Researcher: The binder covers a patch of helices and loops on its target, where basic, greasy, polar and acidic side chains lie close together. The target is a DUF3253 domain-containing protein from Micrococcaceae, perhaps one domain of it, and the binder is a minibinder of 78 residues.

Target sequence: MGERIRATIRSLLSHRANTSICPSDVARIVGGPDEGWRKCMGQVRQIAAALAVQGEVVATQNGEPVEADGVKGPIRIRRRHPGE

Starting binder sequence: NEFSEDDQAVIDDLTDEFVAFRRRSKNKRAALRDYIRLIREQYGDVLSPRLLRRIIRRLRRTAVREAAANGGGGEEAA

Which parts of the two proteins meet?

Modeller: On the target, a helix carries R4, A7, T8, R10, S11 and L12. Near it lie H15 and N18, then D25, R28 and I29, and finally the turn from G31 to E35. The binder's first helix lies along much of this. Its D6 touches A7, R10 and S11, D7 hydrogen-bonds to S11, V10 meets T8, D13 pairs with R4, L14 covers I29, and R24 pairs with D34. From the second helix, Y43 reaches R28 and I29, while V46 sits against L12 and D25. Everything here, structures and outcomes alike, is computed; none of it has been measured in an experiment.

Researcher: The first trial is S48Q, in a binder loop. S48 touches the target's H15. What does a longer polar side chain do there?

Modeller: It comes out ahead in the prediction, so S48Q joins the parent sequence. Q48 still rests against H15, the same neighbour as before. Glutamine is larger than serine and probably covers more of that histidine, though the contact list alone doesn't prove it.

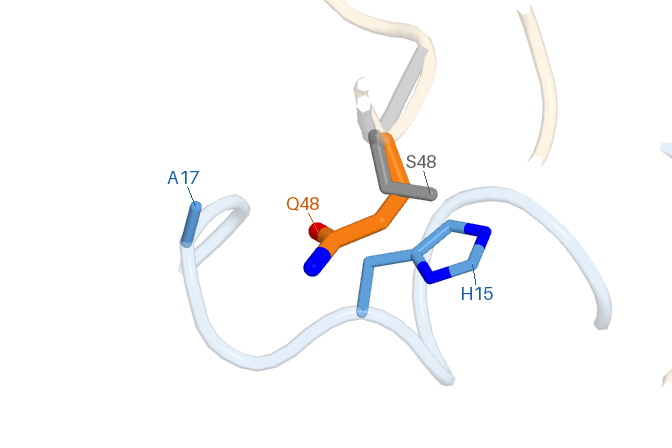
S48Q, with the old side chain in gray, the new one in orange and the target's H15 and A17 in blue. Only one of the repeated predictions is pictured each time, with dashes for its possible hydrogen bonds; the text counts only contacts that most of the models share.

Researcher: The next trial pairs V10H with V46H. V10 touches the target's T8. V46 sits against L12 and D25, and its backbone hydrogen-bonds to N18. Can histidine stand in for both valines?

Modeller: The pair ranks much worse, and the parent sequence stays as it is. The model offers no placement reliable enough to read new contacts from. Histidine is more polar than valine, which may suit greasy neighbours such as L12 less well, but the trial can't say which mutation does the harm.

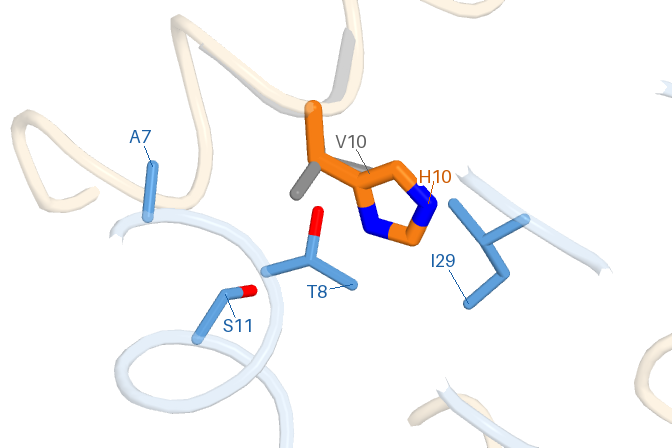
V10H laid onto the earlier design's pose, with the target's A7, T8, S11 and I29.

Researcher: Now D13A, in the middle of the first helix. D13 makes a salt bridge with the target's R4, and alanine can't. What happens?

Modeller: Predicted binding is stronger, and D13A is carried forward. A13 lies against R4 without pairing with it, while the binder's D16 now forms a salt bridge with that arginine. V46 loses its contact with D25. One plausible reading is that a small, uncharged residue fits this spot while R4 still finds an acidic partner close by.

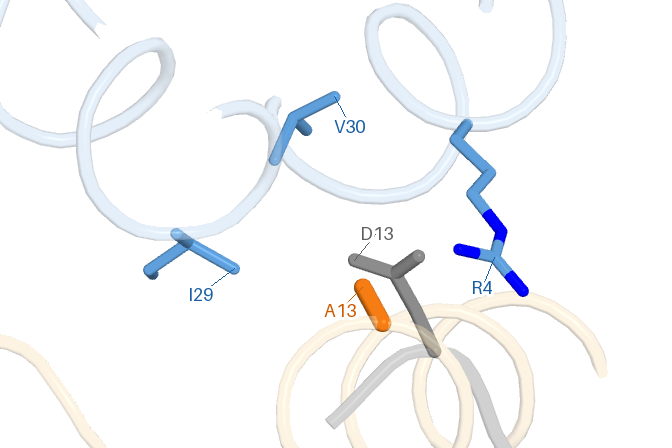
D13A, with the target's R4, I29 and V30.

Researcher: Then D7P, near the start of the same helix. D7 hydrogen-bonds to the target's S11. What does proline do in its place?

Modeller: There is a large predicted loss, so D7 stays in the parent sequence. No trustworthy pose comes with the mutation, so its contacts can't be described. Proline has neither the charge nor the hydrogen-bonding side chain of aspartate, which probably contributes.

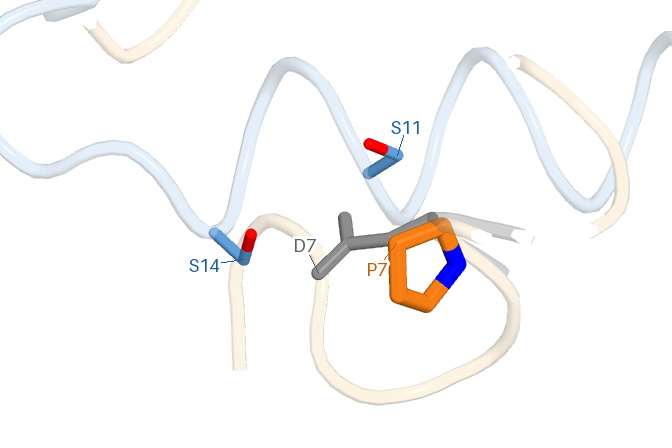
D7P laid onto the earlier design's pose, with the target's S11 and S14.

Researcher: D7H tries the same position with a side chain that can still hydrogen-bond. The aspartate it replaces bonds to S11. Is that ability enough?

Modeller: Not in the prediction: D7H ranks far behind the parent sequence, which is kept. Yet H7 hydrogen-bonds to both S11 and S14 on the target, and the binder's Y35 gains a contact with P33. The contacts therefore don't explain the loss. What histidine shares with proline here is the absence of aspartate's negative charge, which may matter beside a target helix that also carries R10.

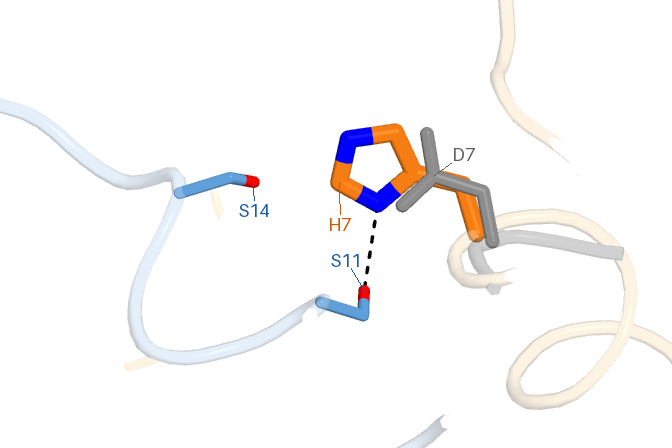
D7H, with the target's S11 and S14.

Researcher: The following trial joins E17L and L47K. E17, in the first helix, touches the target's G32. L47, in the loop, makes only slight contact with L12, H15 and I29. What do a greasy residue at one site and a charged one at the other do?

Modeller: Predicted binding is much weaker, and neither mutation is kept. The binder shifts on the target. L17 reaches R4 and V30, while K47 has little beyond a light brush with H15. Y43 moves onto L12, giving up R28 and the hydrogen bond to that residue's backbone, and V46's backbone loses N18. A charged lysine is probably a poor match for L12 and I29, but the two mutations can't be separated.

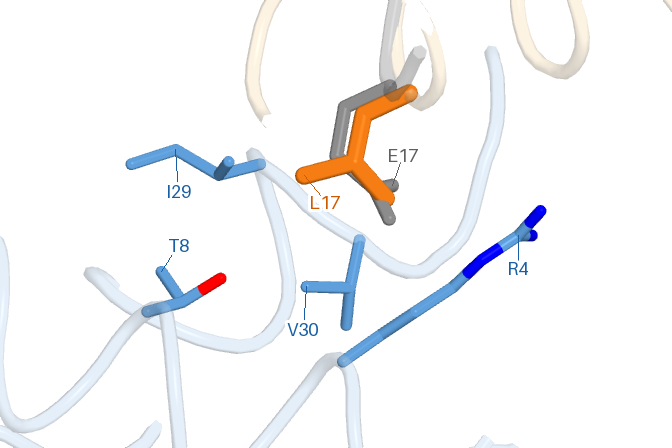
E17L, with the old binder laid onto the new pose and the target's R4, T8, I29 and V30.

Researcher: Next come D7Q and E17R together. D7 has its hydrogen bond to S11, and E17 its contact with G32. Does reversing the charge at 17 help?

Modeller: The pair comes out far behind in the prediction, leaving the parent sequence unchanged. R17 does make new contacts: it touches G31 and G32 and hydrogen-bonds to the backbone of G31. Q7, however, has only faint contact with S11 and S14. Losing aspartate's charge and its bond to S11 may outweigh what arginine gains, though the joint result can't settle that.

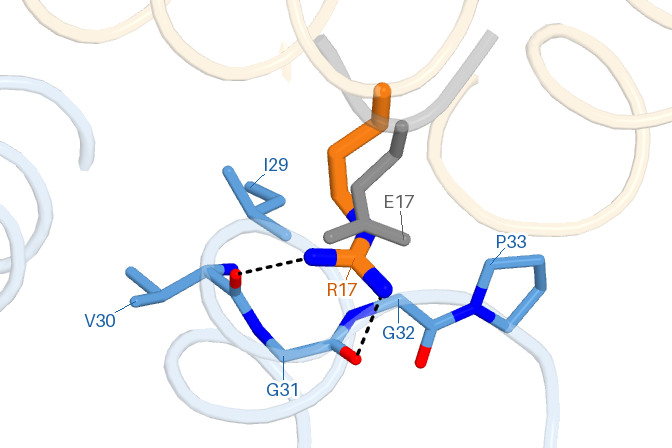
E17R, with the target's I29, V30, G31, G32 and P33.

Researcher: D6L and V46L are also tried together. D6 touches the target's A7, R10 and S11. V46 touches L12, and its backbone bonds to N18. Do two leucines improve the fit?

Modeller: They rank much worse, so both originals remain. L6 touches the same three residues as D6 did. L46 swaps L12 for D25 and no longer has the backbone bond to N18. Elsewhere, D7 bonds to H15 and Y35 meets P33, but Y43 loses its bond to the backbone of R28, and Q48 loses one to S14. The bulkier leucine at 46 may disturb this corner; the removal of a negative charge near R10 could also count.

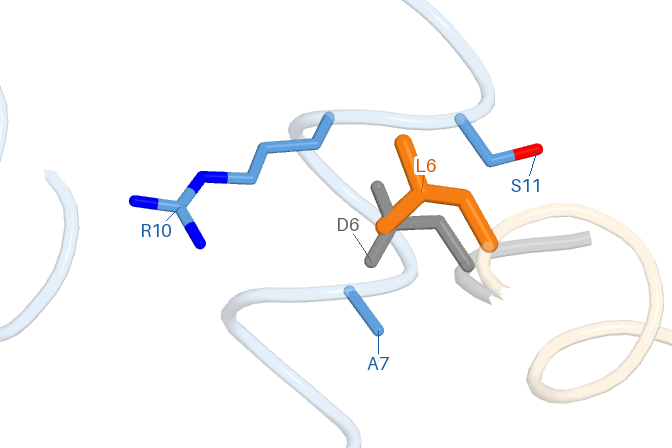
D6L, with the target's A7, R10 and S11.

Researcher: L47F stands alone. L47 has slight contact with L12, H15 and I29 on the target. Does a large aromatic ring make more of them?

Modeller: It makes fuller contact with L12 and I29, but predicted binding stays about level with the parent sequence, which is retained. Both side chains are greasy, so they probably suit this spot similarly, and the extra contact brings no clear gain.

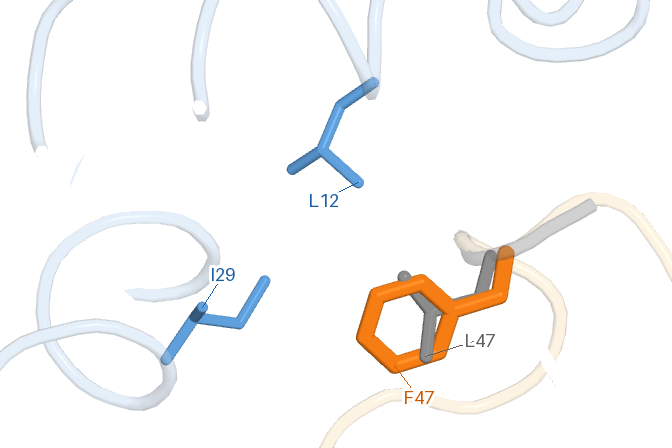
L47F, with the target's L12 and I29.

Researcher: Now L38Q and Y43L, both in the second helix. L38 only grazes the target's P33. Y43 touches R28 and I29 and hydrogen-bonds to the backbone of R28. What follows from making one site polar and the other greasy?

Modeller: The pair ranks better, and both mutations enter the parent sequence. Q38 touches P33 and D34, while L43 covers D25, R28 and I29 without the tyrosine's hydrogen bond. V10 and A13 now also reach I29, and F21 meets D34, although Q48 loses its bond to S14. A polar residue near D34 and a greasy one over I29 make chemical sense, but the credit can't be divided between them.

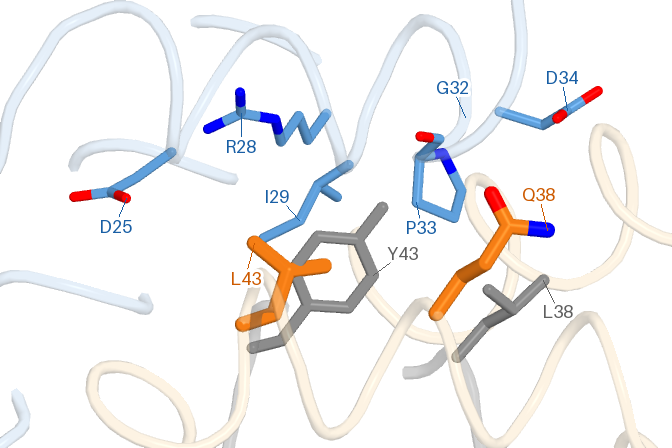
Y43L and L38Q, with the target's D25, R28, I29, G32, P33 and D34.

Researcher: A13D restores the starting residue, now in a changed background. A13 touches the target's R4 and I29. Does the old aspartate fit again?

Modeller: It brings a large predicted loss, and A13 stays. The binder also adopts a different pose, in which D13 touches E3, R6 and A7, forms salt bridges with R6 and R10, and hydrogen-bonds to the backbone of A7. New charge pairs don't rescue it. A charged side chain probably suits the space beside I29 less well than alanine, though the changed pose makes the cause uncertain.

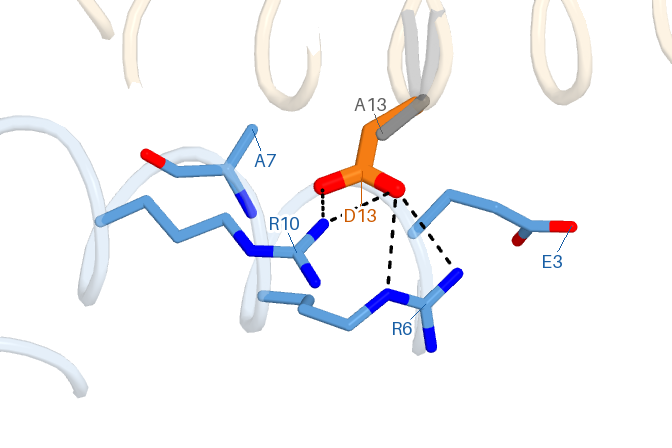
A13D, with the old binder laid onto the new pose and the target's E3, R6, A7 and R10.

Researcher: F21L is paired with L47A. F21 touches the target's D34, and L47 keeps its slight contact with L12, H15 and I29. Can both side chains shrink?

Modeller: Predicted binding is weaker, so the parent sequence keeps both residues. L21 has only a marginal contact with P33, and A47 hardly meets L12 and H15. A13 loses I29, Q38 loses D34, and Q42 loses its hydrogen bond to R28. Smaller side chains probably cover less of the target, but which one costs more is unknown.

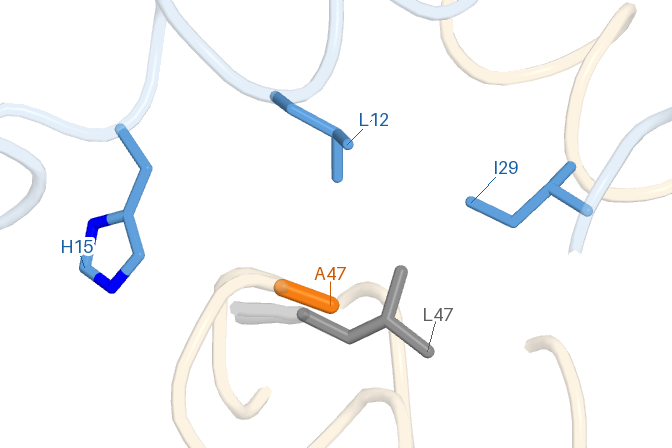
L47A, with the target's L12, H15 and I29.

Researcher: Back in the loop, Q48P replaces the glutamine that touches H15. Is the polar group needed?

Modeller: Apparently not: the prediction shows no clear change, and Q48 is kept. P48 touches H15 as well. That suggests covering the histidine matters more here than having a polar side chain.

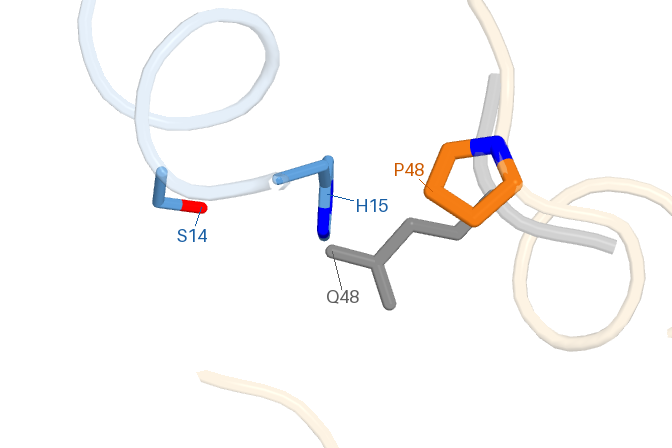
Q48P, with the target's S14 and H15.

Researcher: D16F removes the acid that forms a salt bridge with the target's R4. How much does the prediction depend on that pair?

Modeller: Little, it seems, since D16F ranks about even with the parent sequence and isn't adopted. F16 has no lasting contact with the target, and A13 loses its contact with R4. The salt bridge is probably worth little overall, perhaps because it lies at an exposed edge.

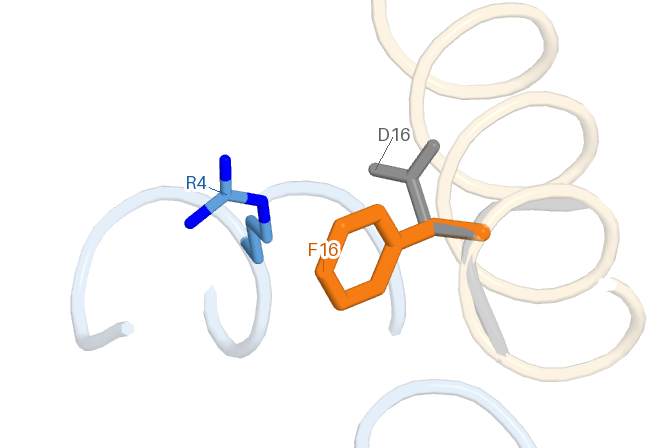
D16F, with the target's R4.

Researcher: D16N asks this more gently, keeping a polar side chain of similar size but dropping the charge that pairs with R4. Is the answer the same?

Modeller: Yes, predicted binding is again roughly unchanged, and D16 remains. N16 finds no stable partner on the target, and A13 again parts from R4. With a ring and a neutral amide both tolerated, the charge at 16 looks dispensable.

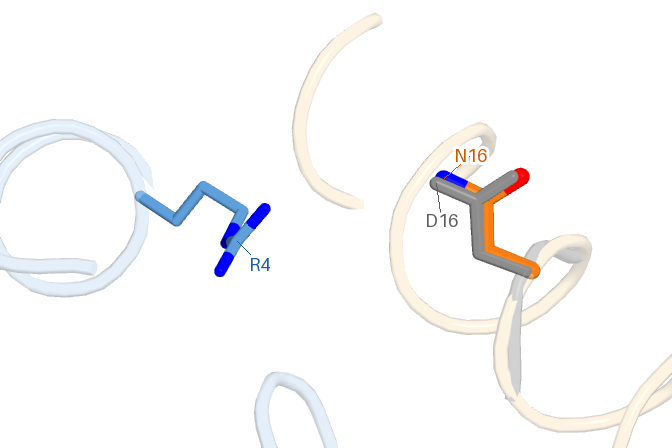
D16N, with the target's R4.

Researcher: R24Q comes with L47S. R24 forms salt bridges with the target's D34 and E35, and L47 lightly touches L12, H15 and I29. What if both are replaced by neutral polar residues?

Modeller: The pair falls far behind in the prediction, and neither is carried forward. Q24 has no steady contact with the target, and S47 has just a trace of one with H15. F21 trades D34 for P33, Q38 loses D34, and A13 loses I29. Losing a positive charge opposite two acids is a likely cause, with an unknown share from L47S.

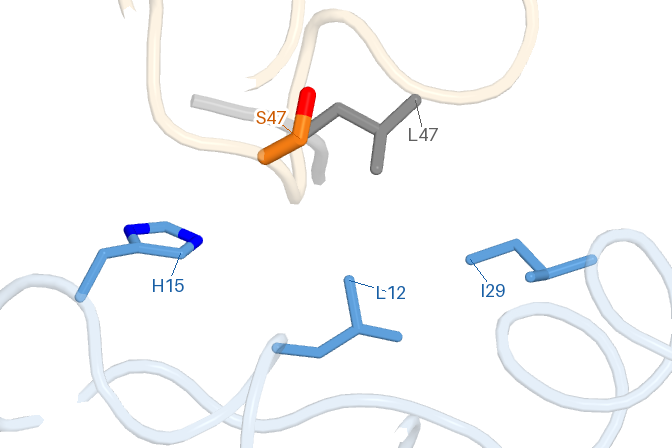
L47S, with the target's L12, H15 and I29.

Researcher: D7Y and L14A are tried together. D7 bonds to S11, and L14 covers I29 on the target. Can the first helix take both?

Modeller: The predicted loss is large, and the parent sequence stands. The pose is too uncertain to assign contacts to Y7 or A14. Tyrosine lacks aspartate's charge and alanine offers less greasy surface than leucine, so either could contribute.

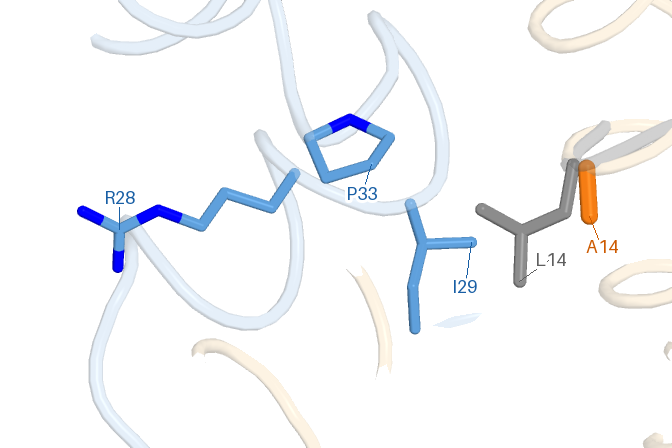
L14A laid onto the earlier design's pose, with the target's R28, I29 and P33.

Researcher: Which sequence is the overall best?

Modeller: The one carrying S48Q, D13A, L38Q and Y43L. It ranks far better than the starting design in the prediction.

Final binder sequence: NEFSEDDQAVIDALTDEFVAFRRRSKNKRAALRDYIRQIREQLGDVLQPRLLRRIIRRLRRTAVREAAANGGGGEEAA

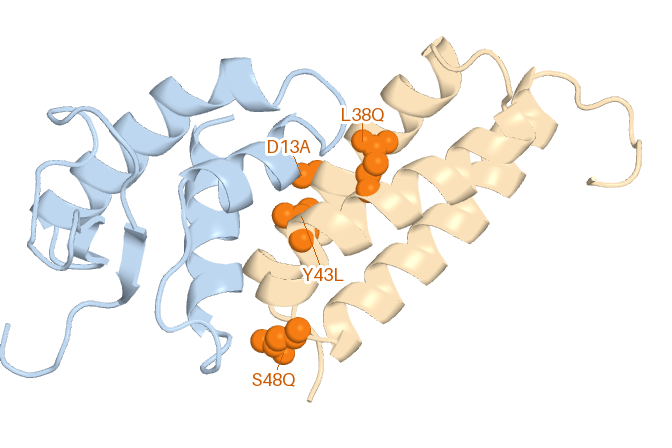
The whole final complex, with the target in pale blue, the binder in pale orange and the side chains that differ from the start as orange spheres.

Researcher: What, then, does this target want from a binder?

Modeller: The predictions favor an acid at binder position 7, facing S11: proline and histidine each fail alone, and glutamine and tyrosine fail in company. They favor a small, uncharged residue at 13, beside R4 and I29, where alanine beats aspartate in two backgrounds. The acid at 16 appears optional.

Around I29 and L12, greasy side chains look suitable: leucine at 14 and 43, valine at 10 and 46, and leucine or phenylalanine at 47. Support for most of these comes from paired mutations, so it is tentative. At the acidic end, arginine at 24 fits D34 and E35, with glutamine at 38 and phenylalanine at 21 nearby, again judged only in pairs. At 48, glutamine or proline covers H15, and glutamine ranks better than serine.

What to avoid is giving up the acid at 7 or putting one back at 13. It also looks risky to place histidine at 10 and 46, or to lose the positive charge at 24. And a new contact is no guarantee: several mutations gain hydrogen bonds or salt bridges and still rank much worse.